# Designing a Helical Minibinder Against Ribosomal Protein uL22

The target was the large ribosomal subunit protein uL22 from Planctomycetota, a protein that contacts ribosomal RNA within the ribosome. The sequence used may represent a single domain.

Target sequence: MQFVARHRRAPISARKARLVVDLIRGKHVNDALQILRSTSKRASYFVDRVLRSAMANADQSLEADMDNLKVAEAWVDEGPTQRKWKPRPRGRAVTIRSHTCHINLVLDDGQ

The binder was a minibinder of 77 residues.

Starting binder sequence: SKYEDLLDKMGDRYVELVKENHPKSEDEADDLADQVFNEYSDEVEEVLKEMGYSDELKTQFISDNNELMYELWIELQ

Co-folded model of the target and the binder:
């Protein structure tokens, strides 16, 4: 059985989030949680939320083999990039870029 | 507020790291932002808990912190 979760518009660039999801792709969920806990990156918080959401979906099915739950698929889509114009006291205004991404996980219990 | 004071402290630390390391790209500067976030992770959790922690609040803090650090990076160029 497969269980899906998605986090839309996480305030992290897709590049940064991909580095983190690449670490957990193919891992058992317990190993993935350990990896995310030990990863000192802002993106790991958002990936952890998606992983825990997918695990909760699996648990709610009452039929999932929670002992054999693995990250079967993991990918990141680019979200909207916001550009903000901020005035500076002594110069031209500066453009602030705010990247977002969508984080996707598919868990599989091997059944 | 403690929220704003924390952002200011993390911003000051980020400026120190940028001046020390001379990052050559946005990606390198963003790696220093991750370093600052890791250094302050316990204080971030404490401040957010005092404000009534939620995932939405932490998401907003990270977004505000990202914008502040990007602005500081641009100002230092």
């Amino acid at each position: 059985m497969q269980f899906v979760a998605r986090h839309r518009r996480a305030p992290i660039s897709a590049r940064k989030a991909r580095l983190v999801v690449d670490l957990i792709r193919g891992k058992h969920v317990n190993d993935a949680l350990q990896i995310l806990r030990s990863t000192s990156k802002r993106a790991s918080y958002f990936v952890d939320r998606v992983l825990r959401s997918a695990m909760a979906n699996a648990d709610q099915s009452l039929e999932a083999d929670m002992d054999n739950l693995k990250v079967a698929e993991a990918w990141v889509d680019e979200g909207p990039t916001q550009r903000k114009w901020k005035p500076r006291p002594r110069g031209r205004a500066v453009t602030i870029r705010s990247h977002t991404c969508h984080i996707n996980l598919v868990l599989d219990d091997g059944q | 507020s403690k929220y704003e004071d924390l952002l200011d402290k993390m911003g000051d630390r980020y400026v120190e790291l940028v001046k020390e390391n001379h990052p050559k790209s946005e990606d390198e500067a963003d790696d220093l932002a991750d370093q600052v976030f890791n250094e302050y992770s316990d204080e971030v959790e404490e401040v957010l808990k005092e404000m009534g922690y939620s995932d939405e609040l932490k998401t907003q803090f990270i977004s505000d912190n990202n914008e502040l650090m990007y602005e500081l990076w641009i100002e230092l160029q």

Nothing here was measured in a laboratory: the structures and the effects on binding are all computed predictions.

The site on the target was rich in positive charge. Its helices supplied Arg15, Lys16, Lys41, Arg42 and Arg49, along with the aromatic residues Tyr45 and Phe46. Its strands added Lys84, Lys86 and the stretch from Val94 to His99, and its loops added Pro11 and Arg88. The binder met this surface with two helices. Helix 2 was lined with acids, while helix 3 mixed acids with Ile62, Tyr70 and other less polar residues.

Each variant below was built on the best design so far, called the reference. At the outset, that was the starting binder.

## 1. Asp55Glu + Thr59Glu

Both changes fell on binder helix 3. Asp55 formed a salt bridge with target Arg49 and a hydrogen bond with target Tyr45. Thr59 lay against target Pro11 and Phe46 and hydrogen-bonded to Arg49. It was through Asp55Glu + Thr59Glu that the binder was modified, and its predicted affinity for the target fell. The reference was kept. Glu55 held its salt bridge but lost the Tyr45 bond, while Glu59 gained a salt bridge with Arg49 and a hydrogen bond with target His7. The lost Tyr45 bond may have mattered, but the contacts do not fully explain the result.

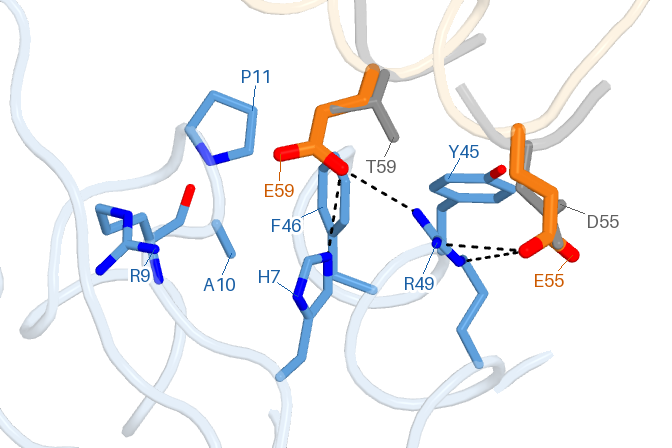
Asp55Glu and Thr59Glu near target residues Tyr45, Phe46 and Arg49, with the old side chains in gray, the new ones in orange and the target's residues in blue. Dashes in these pictures mark polar contacts in a single prediction; the description keeps to bonds found in a majority of the models.

## 2. Ser41Asp

Ser41, on binder helix 2, had no lasting contact with the target. For binding to the target, Ser41Asp was predicted to be highly beneficial, and the variant became the new reference. Asp41 settled against target Lys41, where its negative charge probably suited the lysine's positive one. Nearby contacts also shifted: binder Glu26 gained a hydrogen bond to target His99 and Asp31 a salt bridge to Arg15, while Asp34 exchanged its contacts with Lys41 and the Arg42 backbone for one with Lys16.

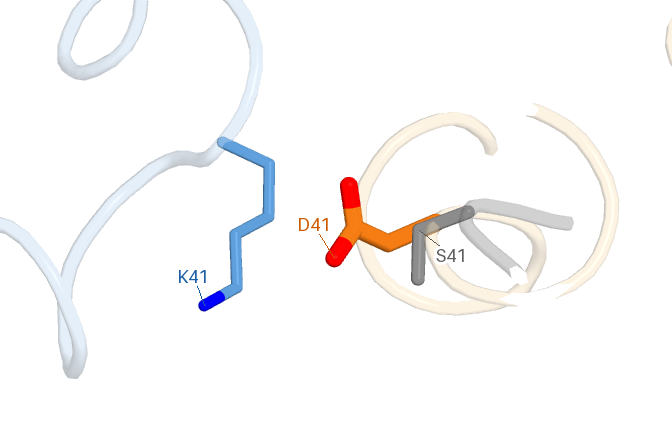
Ser41Asp on the binder, beside target residue Lys41.

## 3. Phe37Leu

Phe37, on binder helix 2, rested on target Arg42. The complex between the target and the Phe37Leu variant was predicted to bind far less tightly than the reference, which therefore stood. Leu37 still rested on Arg42, but Glu26 lost its hydrogen bond to target His99 and Asp34 its contact with Lys16. A likely reason is that leucine lacks the flat aromatic ring that phenylalanine offered to the arginine.

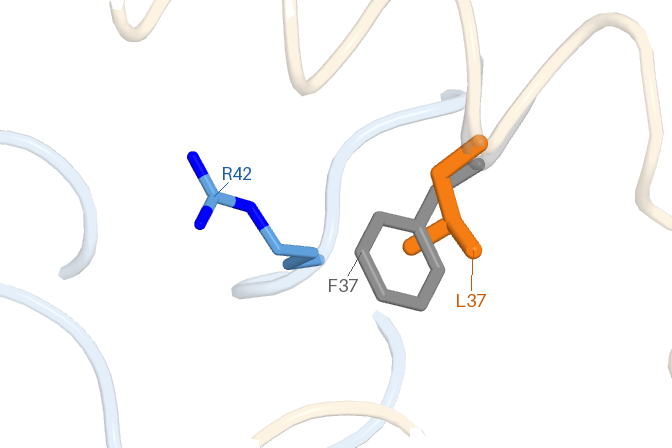
Phe37Leu on the binder, beside target residue Arg42.

## 4. Tyr70Glu

Tyr70, on binder helix 3, lay across target Ile96 and Arg97. The Tyr70Glu variant was thought to leave this binder less able to bind the target, so the reference did not change. Glu70 still touched Ile96 but no longer Arg97, despite their opposite charges. Elsewhere, binder Asp34 and Asn38 gained hydrogen bonds to the target backbone, while Glu26 and Asp31 lost polar contacts. The loss of the aromatic ring from a partly hydrophobic spot probably weighed against the change.

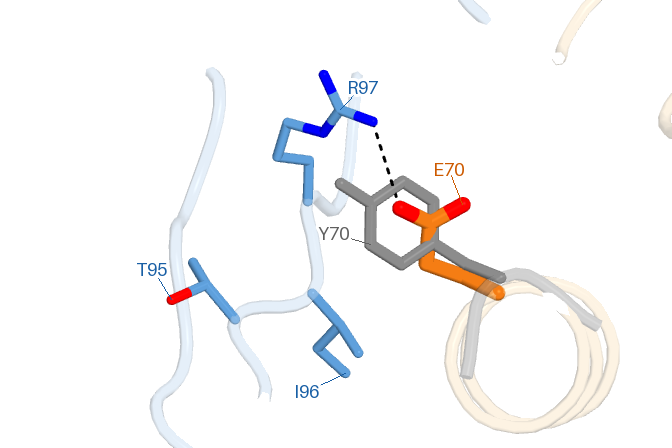
Tyr70Glu on the binder, near target residues Thr95, Ile96 and Arg97.

## 5. Asp27Asn + Glu67Thr

Asp27, on binder helix 2, paired with target Arg15 in a salt bridge. Glu67, on helix 3, did the same with target Lys84 and also touched Ile96. Asp27Asn + Glu67Thr was predicted to be a loss for binding, and the reference was retained. Asn27 stayed against Arg15 without the salt bridge, and Thr67 made only slight contact with Lys84, Ile96 and Ser98. Each change removed a negative charge facing a positive one, which probably hurt, though the two effects cannot be separated.

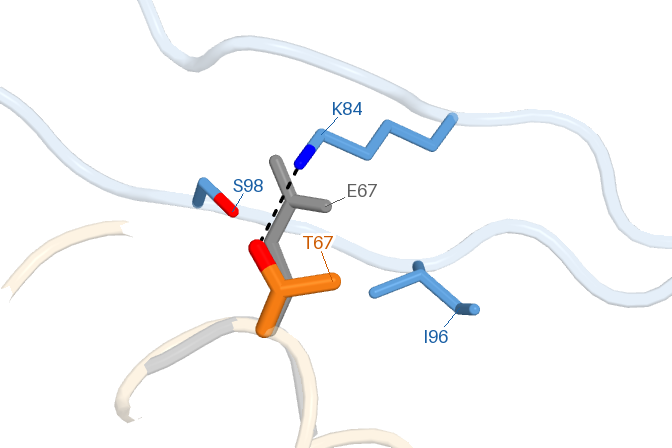
Glu67Thr on the binder, near target residues Lys84, Ile96 and Ser98.

## 6. Glu26Met + Asn38Asp

Both positions were on binder helix 2. Glu26 made a salt bridge with target Arg97 and a hydrogen bond with His99, and the side chain of Asn38 hydrogen-bonded to the backbone of target Lys41. It was through Glu26Met + Asn38Asp that the binder was modified, and its predicted affinity for the target fell. The reference remained in place. Asp38 preserved the bond to Lys41, whereas Met26 had no lasting contact. Losing the charged partner of Arg97 is a plausible cause, but the pair was tested only together.

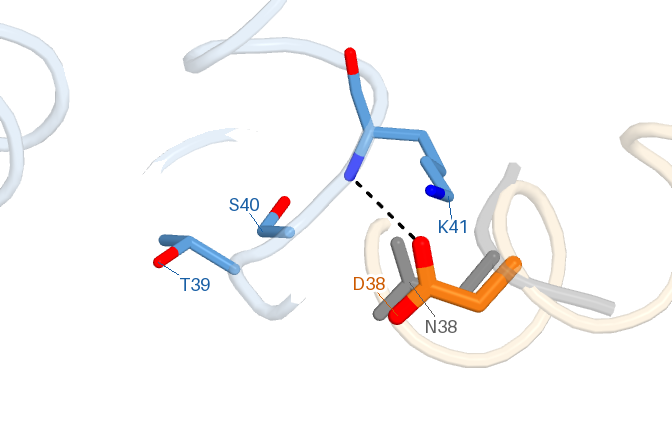
Asn38Asp on the binder, near target residues Thr39, Ser40 and Lys41.

## 7. Ile74Lys

Ile74, near the end of binder helix 3, sat against target Val94. For binding to the target, Ile74Lys was predicted to be detrimental, and the reference was unchanged. Lys74 made no lasting contact with the target. The probable reason is that a charged side chain is a poor match for valine, which is hydrophobic.

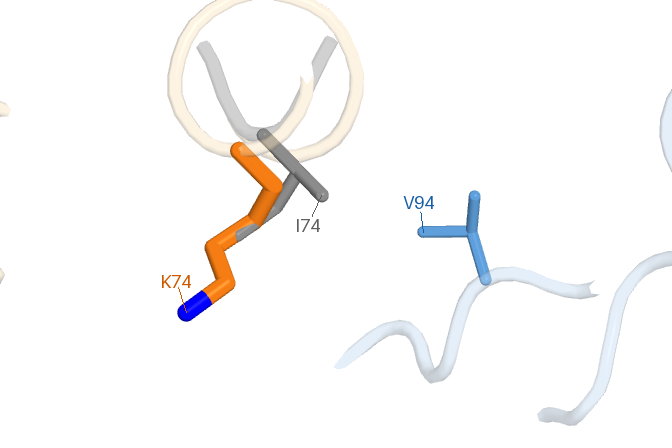
Ile74Lys on the binder, beside target residue Val94.

## 8. Ile62Trp

Ile62, on binder helix 3, nestled against target Arg42 and Phe46. The complex between the target and the Ile62Trp variant was predicted to bind far less tightly than the reference, which was kept. The model could not place Trp62 with confidence, so its contacts are unknown. Tryptophan is much larger than isoleucine, and the site may have had no room for it.

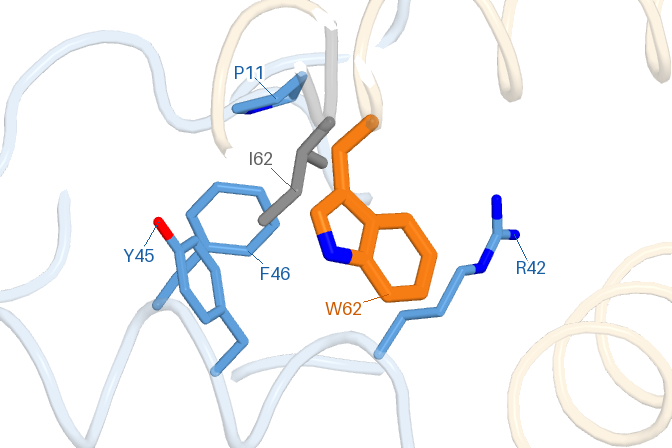
Ile62Trp on the binder, near target residues Pro11, Arg42, Tyr45 and Phe46.

## 9. Asp41Glu

Asp41, the residue introduced earlier on binder helix 2, lay against target Lys41. The Asp41Glu variant was thought to leave this binder far less able to bind the target, and Asp41 stayed in the reference. Yet Glu41 kept the contact and even formed a salt bridge with Lys41. Binder Asp34 lost its contact with target Lys16, while the backbone of Asp55 gained a hydrogen bond to Tyr45. These contacts do not account for so large a drop; the longer side chain may simply have fitted less well.

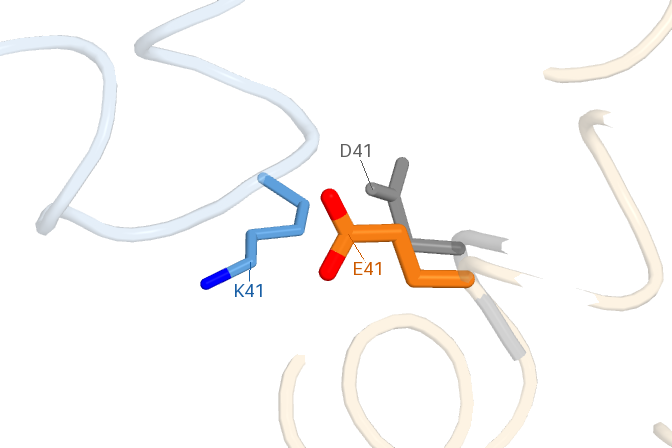
Asp41Glu on the binder, beside target residue Lys41.

## 10. Phe37Gln

This change returned to binder Phe37 and its contact with target Arg42. Phe37Gln was predicted to be a large loss for binding, leaving the reference as it was. Gln37 still lay against Arg42. Around it, Asp34 lost its contacts with target Lys16 and Ser40 but gained a bond to the Arg42 backbone, and Asn38 lost its bond to the Lys41 backbone. As with leucine, the missing aromatic ring is the likeliest reason.

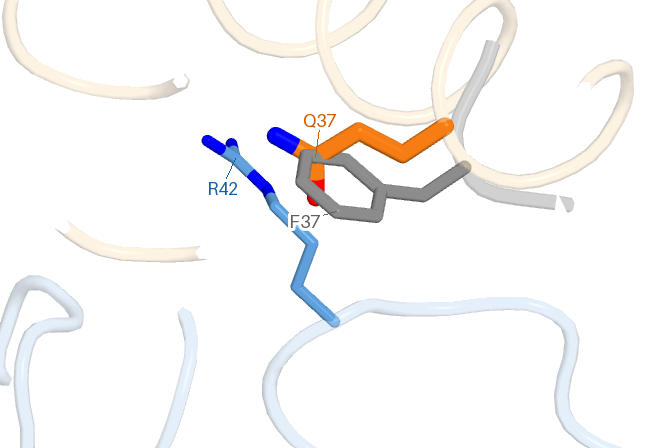
Phe37Gln on the binder, beside target residue Arg42.

## 11. Tyr70Trp

Binder Tyr70, in contact with target Ile96 and Arg97, was here replaced by another aromatic residue. It was through Tyr70Trp that the binder was modified, and its predicted affinity for the target fell. The reference held its place. Trp70 only grazed Ile96 and Arg97, and Glu26 lost its hydrogen bond to target His99. The bulkier side chain probably fitted this spot less well than tyrosine.

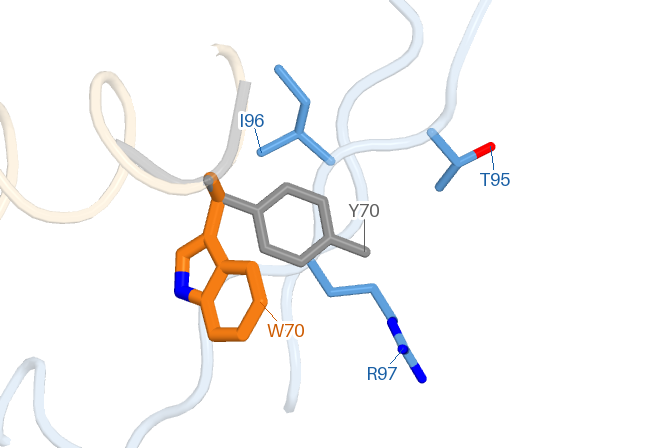
Tyr70Trp on the binder, near target residues Thr95, Ile96 and Arg97.

## 12. Glu26Ser + Ile74Leu

Binder Glu26 bonded with target Arg97 and His99, and binder Ile74 sat against target Val94. For binding to the target, Glu26Ser + Ile74Leu was predicted to be detrimental, and the reference was not replaced. Ser26 had no lasting contact, and Leu74 brushed only lightly against Val94, Thr95 and Ile96. The lost negative charge opposite Arg97 may have contributed, but neither change was isolated.

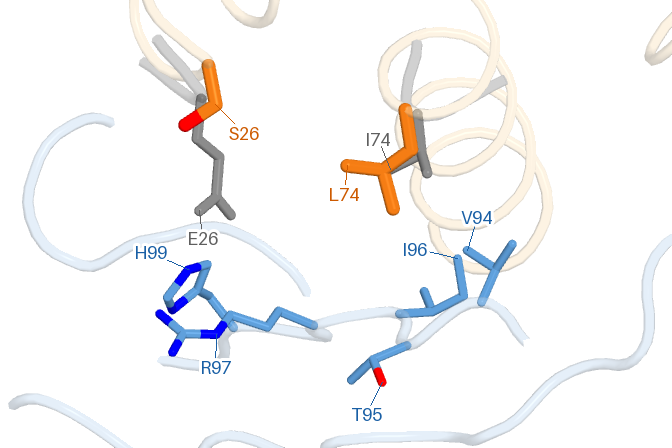
Glu26Ser and Ile74Leu on the binder, near target residues Val94, Ile96, Arg97 and His99.

## 13. Lys58His

Lys58, on binder helix 3, lay against target Tyr45. The complex between the target and the Lys58His variant was predicted to bind more tightly than the reference, and so replaced it. His58 kept the contact with Tyr45, and the backbone of neighboring Asp55 gained a hydrogen bond to the same tyrosine. An aromatic ring probably suited Tyr45 better than lysine's flexible chain.

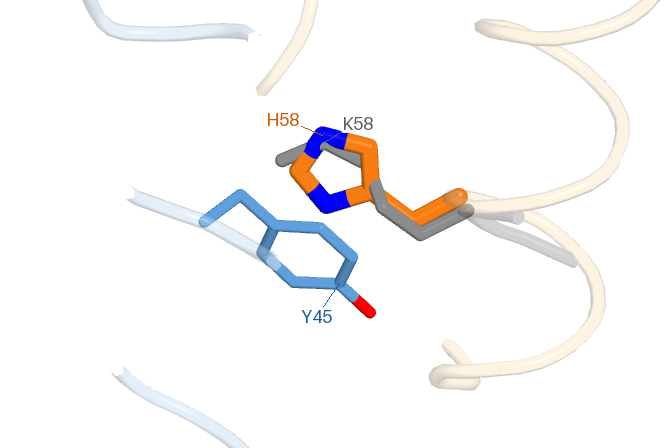
Lys58His on the binder, beside target residue Tyr45.

## 14. Glu67Leu

Binder Glu67 formed a salt bridge with target Lys84 and touched Ile96. The Glu67Leu variant was thought to leave this binder far less able to bind the target, and the reference was kept. Leu67 made only slight contact with Lys84, Ile96 and Ser98. Leucine cannot pair with the charge of Lys84, which probably explains much of the loss.

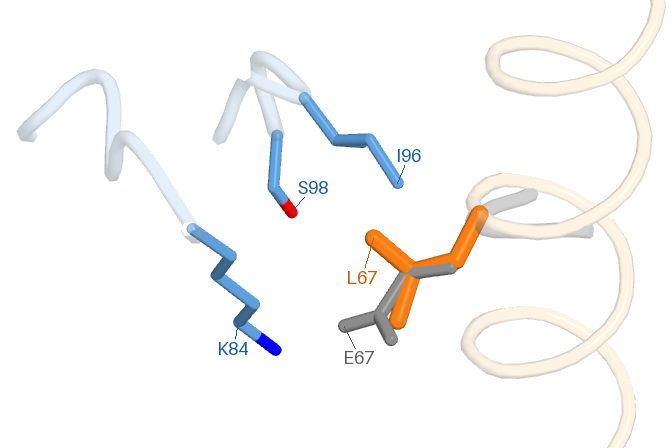
Glu67Leu on the binder, near target residues Lys84, Ile96 and Ser98.

## 15. Glu75Gln

Glu75, close to the end of binder helix 3, formed a salt bridge with target Arg88. Glu75Gln was predicted to be binding-neutral, and the reference was left unchanged. Gln75 made just passing contact with Arg88 and Arg90. The salt bridge therefore seems to have contributed little.

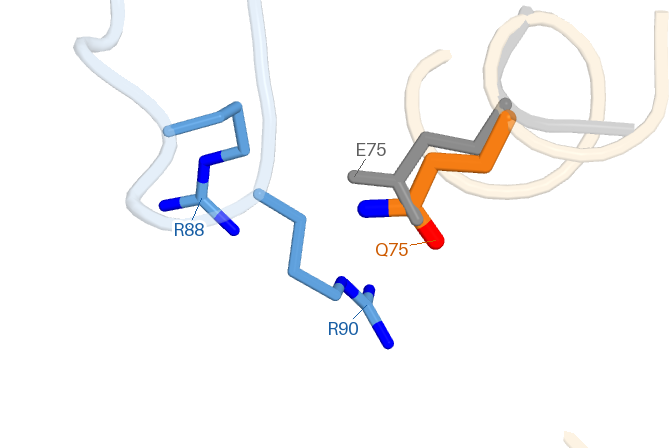
Glu75Gln on the binder, near target residues Arg88 and Arg90.

## 16. Asn66Ile

The side chain of Asn66, on binder helix 3, hydrogen-bonded to the backbone of target Pro11 and to Arg42. It was through Asn66Ile that the binder was modified, and its predicted affinity for the target fell. The reference stood. Ile66 rested on Arg42 but could form neither hydrogen bond, the probable reason for the loss. Binder Asn65 gained a bond to Arg42, while Glu26, Glu67 and Tyr70 each lost a contact.

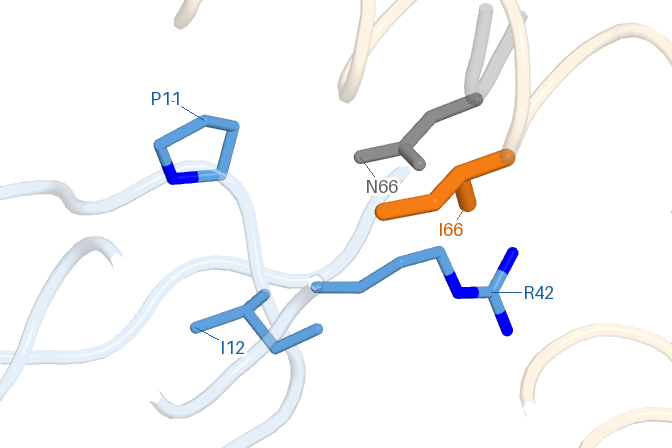
Asn66Ile on the binder, near target residues Pro11, Ile12 and Arg42.

## 17. Asn38Met

Binder Asn38 held the backbone of target Lys41 through a side-chain hydrogen bond. For binding to the target, Asn38Met was predicted to be detrimental, so the reference carried on. Met38 lay against target Ser40 instead. Its nonpolar side chain could not replace the lost hydrogen bond, which probably explains the result.

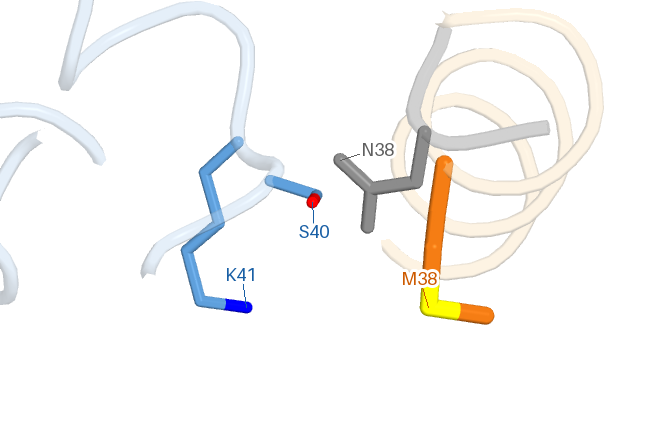
Asn38Met on the binder, near target residues Ser40 and Lys41.

## 18. Asn65Tyr + Glu67Asp

Both changes were on binder helix 3. Asn65 had no lasting contact, while Glu67 formed its salt bridge with target Lys84 and touched Ile96. The complex between the target and the Asn65Tyr + Glu67Asp variant was predicted to bind more tightly than the reference, and it became the new one. Tyr65 lay against target Arg42. Asp67 kept the salt bridge and the Ile96 contact and added a hydrogen bond to Ser98. Binder Phe37 also reached target Lys41. The new aromatic contact and the retained charge may both have helped, but their shares are unknown.

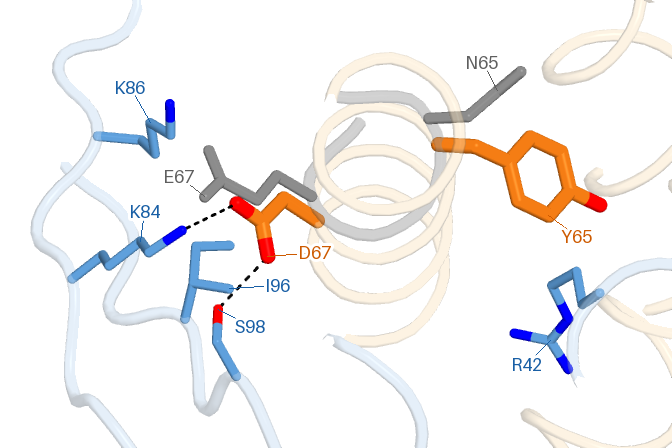
Asn65Tyr and Glu67Asp on the binder, near target residues Arg42, Lys84, Ile96 and Ser98.

## 19. Ile62His + Glu75Gln

Binder Ile62 touched target Arg42, Tyr45 and Phe46, and Glu75 formed a salt bridge with Arg88. The Ile62His + Glu75Gln variant was thought to leave this binder far less able to bind the target, and the reference was kept. His62 lost Tyr45, and Gln75 had no lasting contact. Binder Glu26, Asp30 and Asp34 each lost a hydrogen bond as well. Since Glu75Gln alone had been neutral in an earlier reference, the polar His62 is the likelier cause.

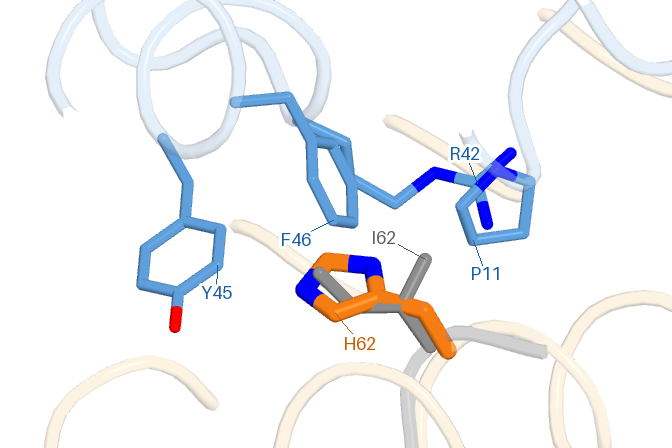
Ile62His on the binder, near target residues Pro11, Arg42, Tyr45 and Phe46.

## The final design

The best design overall was the variant carrying Ser41Asp, Lys58His, Asn65Tyr and Glu67Asp. It was predicted to bind far more tightly than the starting binder.

Final binder sequence: SKYEDLLDKMGDRYVELVKENHPKSEDEADDLADQVFNEYDDEVEEVLKEMGYSDELHTQFISDYNDLMYELWIELQ

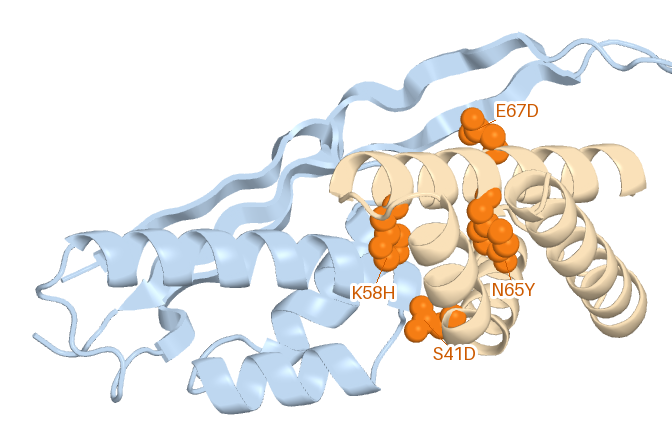
The whole final complex, with the target in pale blue, the binder in pale orange, and the side chains that differ from the start shown as orange spheres.

## What this target wants from a binder

The predictions favor acids that are well placed against the target's positive surface. On helix 2, Asp41 beside target Lys41 was the clearest case, and glutamate was no substitute. At position 67, an acid facing target Lys84 was favored: leucine was far worse, and aspartate appeared in an improved pair. Glu26 and Asp27 seem worth keeping, though they were changed only in combinations. Charge alone was not enough, since Glu70 was unfavorable and Glu75 was dispensable when tested alone.

Between the charges, shape and polarity mattered. The predictions favor phenylalanine at 37 against target Arg42, isoleucine at 62 near Arg42, Tyr45 and Phe46, and tyrosine at 70 over Ile96 and Arg97. Histidine suited position 58 beside Tyr45, and Tyr65 may help over Arg42. Position 74 wants a hydrophobic side chain near Val94, with isoleucine the safest choice.

Asn38 and Asn66 are best kept for their hydrogen bonds to the target. What to avoid, on these predictions, is a nonpolar residue at either asparagine, a lysine facing Val94, tryptophan at 62 or 70, and the loss of the ring at 37.